Scientist: What surface of the target does this minibinder cover?

Colleague: It lies over a β-strand and a neighboring helix of FadM, a long-chain acyl-CoA thioesterase from Candidatus Cloacimonadota. None of these binders has been made or tested, so structures and binding effects alike are predictions.

Scientist: Here is the target: MIFEFRKRIYGYECDVYGHLNNANYLQILECARSEAMLEMDMSITRMRERNLQIFIRSFSLDYRKAIDLEEVIIVRSWYDKLTRVKGHWIQEILNSRQELCFRAEMIVVFASEGRSQRLPQDVYELFLSYKEPASDADPER

And the 67-residue starting binder: GEISLSYDKATGTLTARSDSYAVLVAAASLAGAKKPRKIEFEFDFPQMGRPKKSAREYVKIIREALQ

In silico complex, binder last:
Amino acid sequence: MIFEFRKRIYGYECDVYGHLNNANYLQILECARSEAMLEMDMSITRMRERNLQIFIRSFSLDYRKAIDLEEVIIVRSWYDKLTRVKGHWIQEILNSRQELCFRAEMIVVFASEGRSQRLPQDVYELFLSYKEPASDADPER
Amino acid sequence: GEISLSYDKATGTLTARSDSYAVLVAAASLAGAKKPRKIEFEFDFPQMGRPKKSAREYVKIIREALQ
């Protein structure tokens, strides 16, 4: 499943030139991931009740086109790899003209009480049911 | 936490490593002034490190790496 999160960009999120500040992309991405987890019926609150945490191991952030003040964006979020110990998330931001402005790739790891943990079987099966097929990395494309 | 930074002017890529998420978010904010094409973060696991430097010290480190 590809999750979508729609948001308008406001002045407090921008630099003095009226472009979305590079750090504030991270906050918007986090909102989009949180909404995706709510849609899967495994919210951050429900994860806490299960003593489960998700930590980000790495980000790769590709800033392709500036996003302007008052632009309405769509954040597209999905994961194409999932094990009981880690996941690979992809997040893209499109502007109102459907142009790709930003791409993030992240490795997340599952934990309990600050230590690496395998997902419980029920949580793993739930997350697996929303996984996208892995991208076919054609060298010519 | 400590922060390790390198900037590759040829690709416009900032690479950063820390055990503190807040420190890496600060690096992304300050890097915006240089408009890097890519930022790549890696976190030491577990991500339990607290900032151990003042904001002024991190600003200095990040700005020097971006020169």

Each mutant is compared with the parent sequence, the best binder so far. What does Lys38Glu do, in the binder's third strand?

Colleague: Lys38 has no assignable partner, because the starting binder cannot be placed reliably on the target. The mutation is predicted to diminish binding. Placement stays uncertain, so contacts cannot explain why.

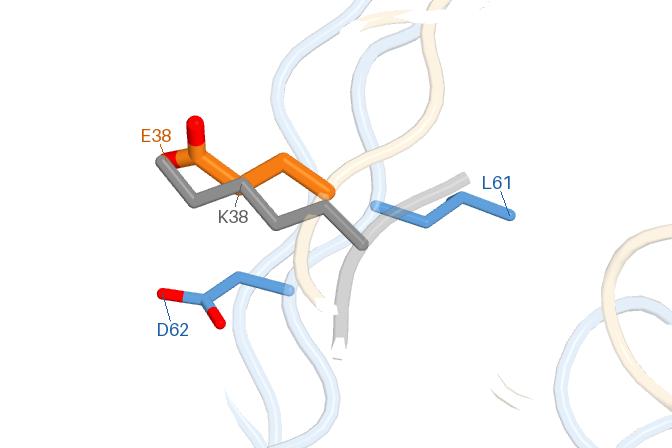
Lys38Glu, with the old side chain gray, the new one orange, and target Leu61 and Asp62 blue. Each close-up shows one of several predicted models, with close polar atoms joined by dashes; some don't hold up in repeat predictions, and the text doesn't count them.

Scientist: And Lys38Arg, at the same position?

Colleague: Predicted binding is about unchanged. Arg38 does rest against target Asp62 in a salt bridge, which suggests that positive charge suits this spot, but the mutation is not kept.

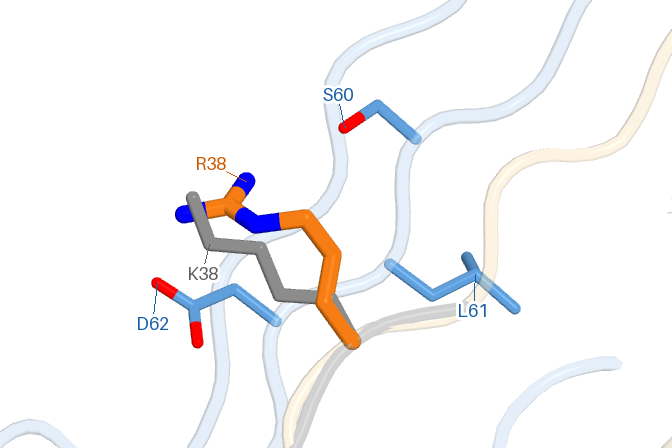
Lys38Arg with target Ser60, Leu61 and Asp62.

Scientist: What about Ser29Arg in the first helix, Phe43Met in the third strand and Phe45His in the following loop?

Colleague: The old residues have no defined contacts, and the combination is computed to be roughly neutral. Arg29 meets target Ala23 and hydrogen-bonds to Asn24. Met43 lies against target Arg57 and pairs with its backbone, while His45 finds no lasting partner. Why these contacts bring no gain is unclear.

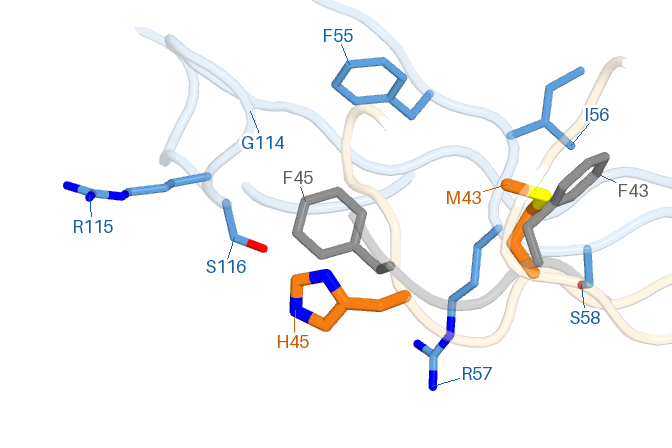
Phe43Met and Phe45His with target Phe55, Ile56 and Arg57.

Scientist: What does Pro36Lys do, in the loop before the third strand?

Colleague: Pro36 has no known partner, and exchanging its rigid ring for lysine leaves predicted binding much the same. The binder's position remains unresolved.

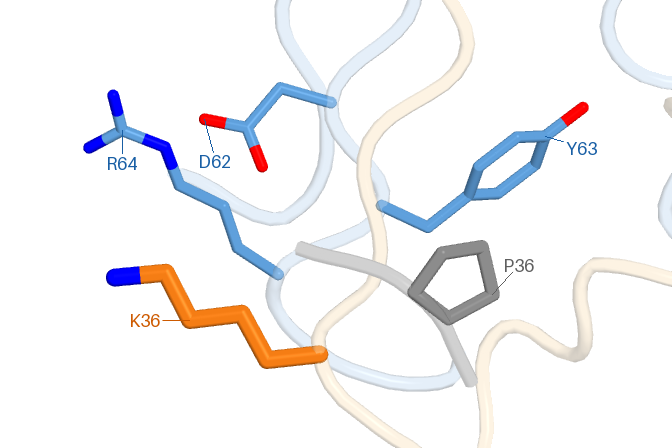
Pro36Lys with target Asp62, Tyr63 and Arg64, the old binder overlaid on the new pose.

Scientist: And Ala28Gln, in the first helix?

Colleague: Ala28's contacts are likewise undefined. The change is computed to be unfavorable. Glutamine may be too bulky here, though there is no dependable pose to confirm it.

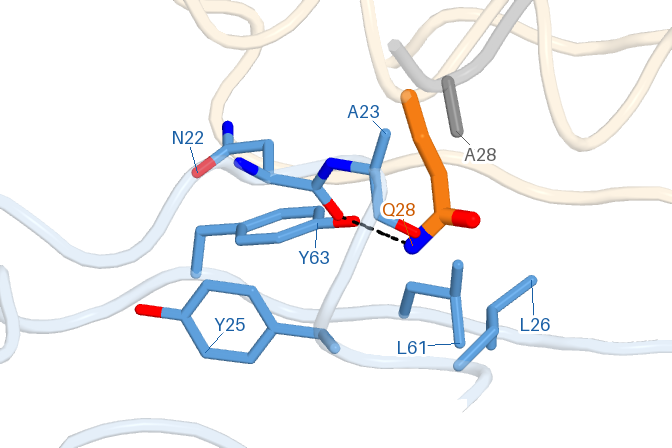
Ala28Gln with target Asn22, Ala23 and Leu26.

Scientist: How about Tyr21Ile in that helix, with Phe41Met and Phe43Tyr in the third strand?

Colleague: These replace aromatic residues whose partners are still unknown. Together they are predicted to diminish binding. The mutant has no settled position, and no single mutation can be blamed.

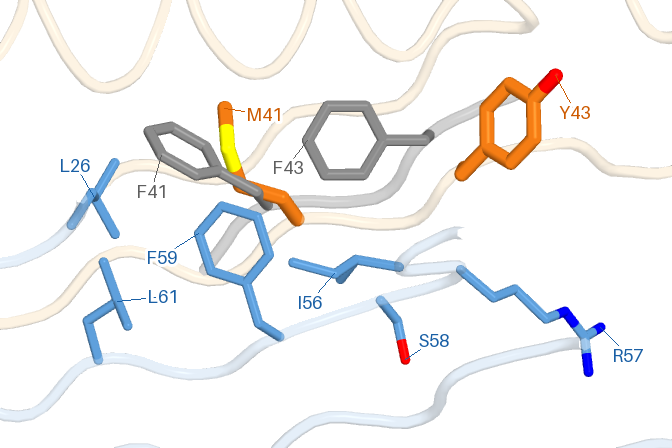
Phe43Tyr and Phe41Met with target Ile56, Arg57 and Phe59.

Scientist: What of Val25Tyr and Ala28Thr in the first helix, plus Lys38His?

Colleague: Again the original contacts are unknown. The computed effect is essentially neutral, and the binder still docks too uncertainly to interpret.

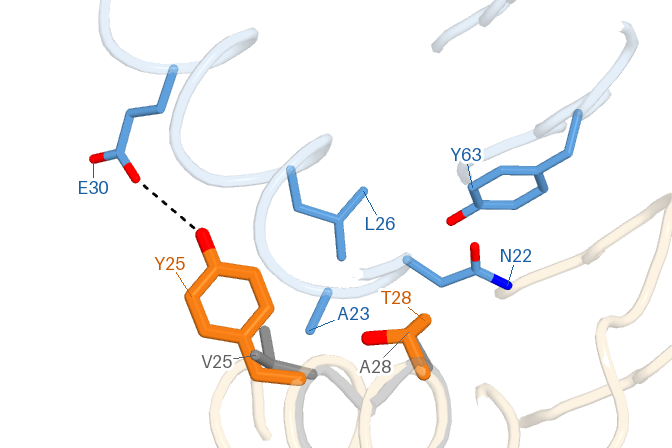
Ala28Thr and Val25Tyr with target Asn22, Ala23 and Leu26.

Scientist: And Arg17Lys in the second strand, with the loop mutations Ala31Gln and Phe45Pro?

Colleague: None of the old residues has an established partner. This set is predicted to boost binding greatly, and the mutant becomes the parent sequence. Gln31 only grazes target Asp15 and Asn21, while Lys17 and Pro45 make no persistent contact, so direct interactions hardly explain the gain. Proline might stiffen the loop after the third strand, but its contribution is not isolated.

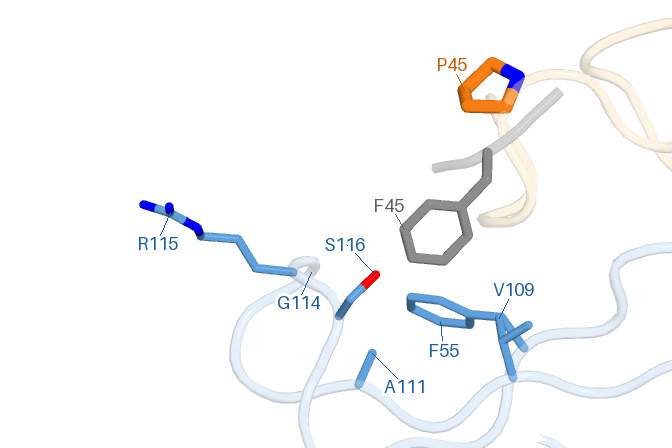
Phe45Pro with target Phe55, Val109 and Gly114.

Scientist: What does Tyr21Met do in this parent sequence?

Colleague: Tyr21 sits against Leu26 of the target helix. Methionine makes little difference to predicted binding. Met21 and binder Phe41 both pick up target Phe59, while binder Gln47 leaves target Phe55, apparently an even trade. Tyrosine stays.

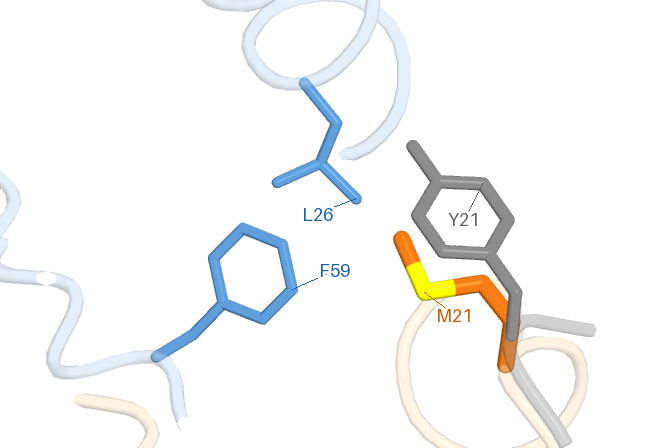
Tyr21Met with target Leu26 and Phe59.

Scientist: How about the loop mutations Lys35Pro and Arg37Asp, with Lys38Arg?

Colleague: Lys35 brushes target Asp15 and Asn22. Arg37 forms a salt bridge with target Asp62 and a backbone hydrogen bond with Tyr63, and Lys38 leans on that same aspartate. The combination is computed to be unfavorable. Pro35 skims target Asn22, and Asp37 keeps only the backbone bond. Arg38 takes over the salt bridge and hydrogen-bonds to target Ser60. An added negative charge near target Asp62 may outweigh those gains.

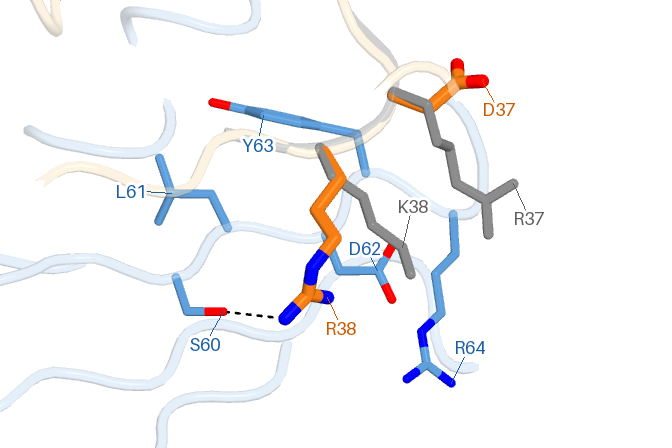
Arg37Asp and Lys38Arg with target Ser60, Asp62 and Tyr63.

Scientist: And Phe43Leu?

Colleague: Phe43 presses on target Ile56, Arg57 and Phe59, and pairs with the backbone of Arg57. Leucine is computed to be favorable and joins the parent sequence. It retains only the backbone bond, but binder Tyr21 and Phe41 now reach target Phe59. The smaller hydrophobic side chain probably leaves room for these rings to settle together.

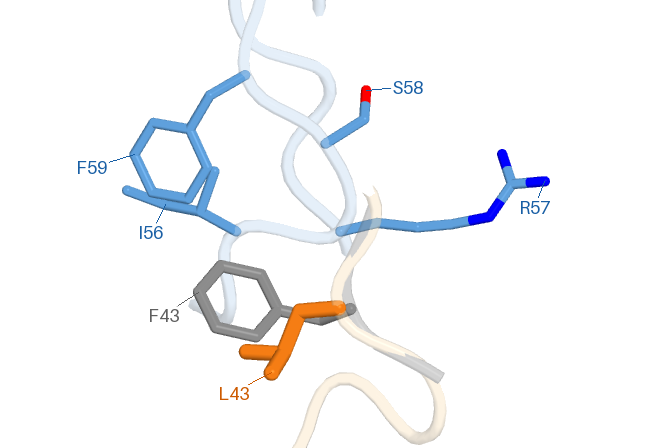
Phe43Leu with target Ile56, Arg57 and Phe59.

Scientist: What happens with Tyr21Phe?

Colleague: Tyr21 now rests on target Phe59. Removing its hydroxyl is predicted to diminish binding. Phe21 touches target Ile56 and Phe59, binder Ala28 gains a backbone bond to target Ala23, and binder Leu43 meets target Arg57. However, binder Phe41, Pro46 and Gln47 lose target Phe59, Val109 and Phe55, respectively. Since methionine also lacks a hydroxyl and is tolerated in the earlier parent sequence, this wider rearrangement seems the likelier cause.

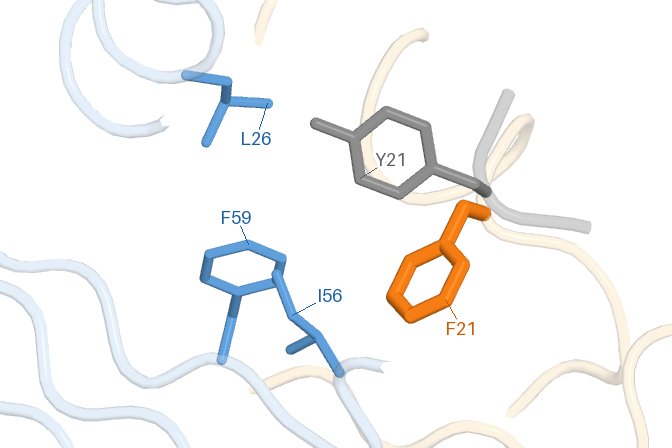
Tyr21Phe with target Leu26, Ile56 and Phe59.

Scientist: And Ser18Ala in the second strand, Leu43Phe, and Lys53Arg in a loop?

Colleague: Ser18 and Lys53 have no stable target partners, and Leu43 has its backbone bond to target Arg57. The computed result is unfavorable. Ala18 and Arg53 remain unengaged, while Phe43 keeps the bond and contacts target Ile56 and Arg57. Binder Arg37 escapes the like charge of target Arg64, but binder Phe41 loses target Phe59. That fits crowding by Phe43, although the other mutations may contribute.

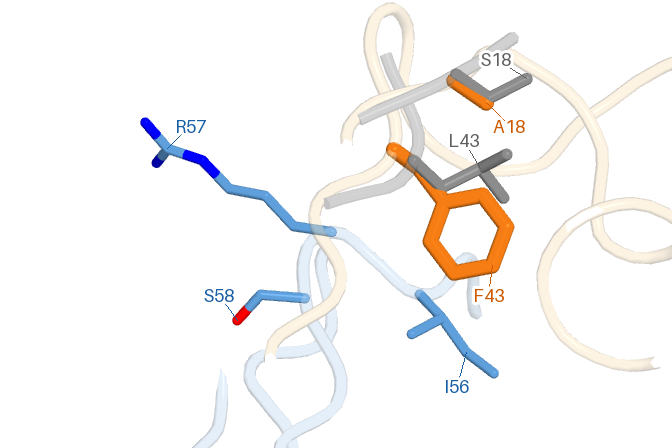
Leu43Phe and Ser18Ala with target Ile56, Arg57 and Ser58.

Scientist: What about Glu40Gly, in the third strand?

Colleague: Glu40 lies against target Ser60 and hydrogen-bonds to it. Glycine here is predicted to diminish binding. It only skims target Phe59 and Ser60, and binder Phe41 slips off Phe59, though binder Ala28 gains the backbone bond to target Ala23. Glycine probably costs both a polar contact and strand rigidity.

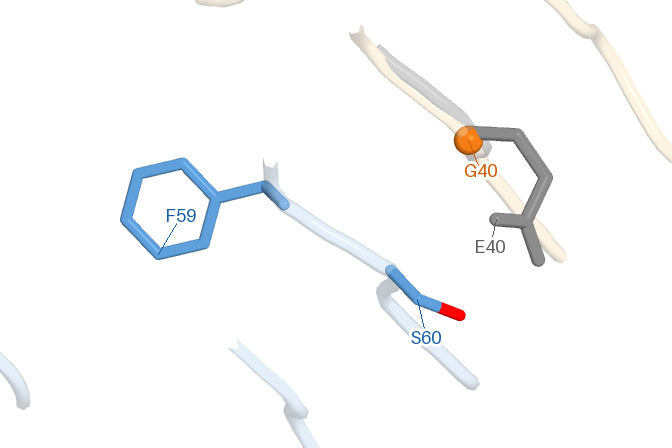
Glu40Gly with target Phe59 and Ser60.

Scientist: And Leu24Val in the first helix, Glu40Thr, and Lys60Glu in the second helix?

Colleague: Binder Leu24 nestles against target Leu26 and Phe59, Glu40 holds target Ser60, and binder Lys60 has no regular contact. This set is computed to be strongly unfavorable. Val24 scarcely reaches target Leu26 and Leu61, and Thr40 merely brushes target Phe59 and Ser60. Binder Lys38 loses target Asp62, while binder Ala28 again bonds to target Ala23. The shorter side chains plausibly leave the interface underfilled, but their effects cannot be separated from the charge reversal.

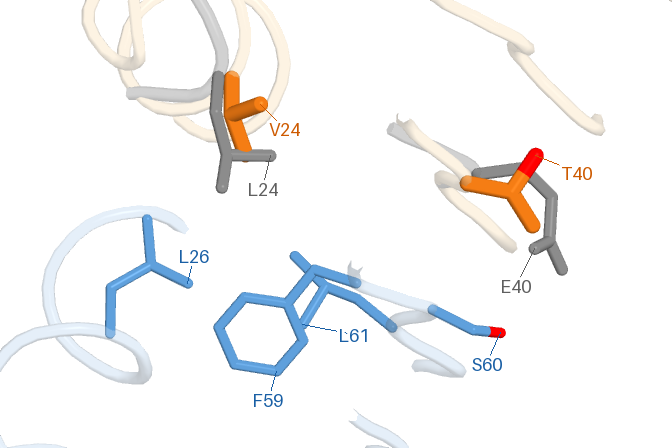
Leu24Val and Glu40Thr with target Leu26, Phe59, Ser60 and Leu61.

Scientist: What do Lys38Leu, Leu43Glu and the loop mutation Gln47Asn do?

Colleague: The old residues engage target Asp62, the backbone of Arg57, and Phe55, respectively. These mutations are predicted to diminish binding sharply, and the binder can no longer be placed reliably. A charge near hydrophobic target Ile56 and Phe59 could be costly, as could losing the lysine beside Asp62.

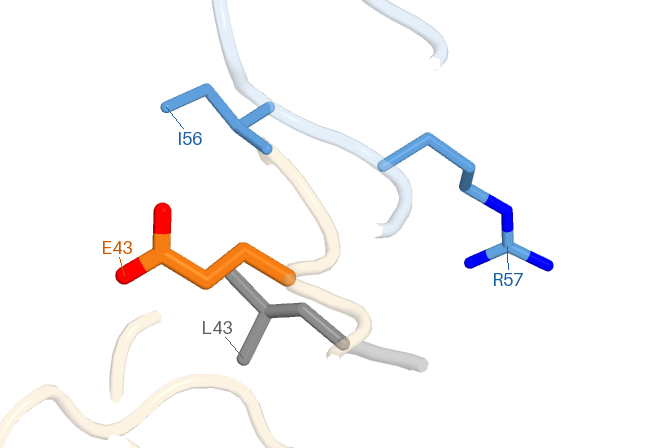
Leu43Glu with target Ile56 and Arg57.

Scientist: Which sequence comes out best overall?

Colleague: The one carrying Arg17Lys, Ala31Gln, Phe43Leu and Phe45Pro, which together are predicted to boost binding greatly over the start and give a confidently modelled interface: GEISLSYDKATGTLTAKSDSYAVLVAAASLQGAKKPRKIEFELDPPQMGRPKKSAREYVKIIREALQ

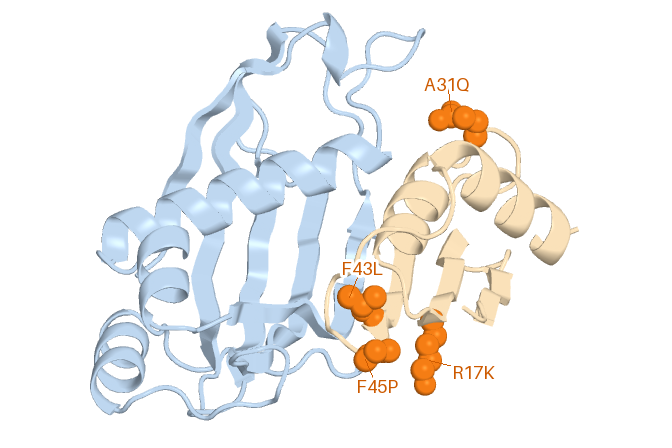
The final complex, with the target pale blue, the binder pale orange and the mutated side chains as orange spheres.

Scientist: So what does this target want from a binder?

Colleague: The predictions favor strand pairing, with the backbones of binder Arg37, Ile39, Phe41 and Leu43 bonded to target Tyr63, Leu61, Phe59 and Arg57. Binder Tyr21, Leu24 and Phe41 give target Phe59 a hydrophobic cover, and the binder's small Ala28 fits against target Asn22 and Ala23. On the polar side, they favor positive residues at binder positions 37 and 38 near target Asp62, and glutamate at 40 for target Ser60. Binder Pro46 and Gln47 extend the interface to target Val109 and Phe55, while binder Lys17, Gln31 and Pro45 are supported only as a set.

They disfavor phenylalanine at binder positions 21 and 43, glutamine at 28 and glycine at 40. Less certainly, since these come in combinations, they argue against acidic residues at 37 or 43 and a shorter side chain at 24.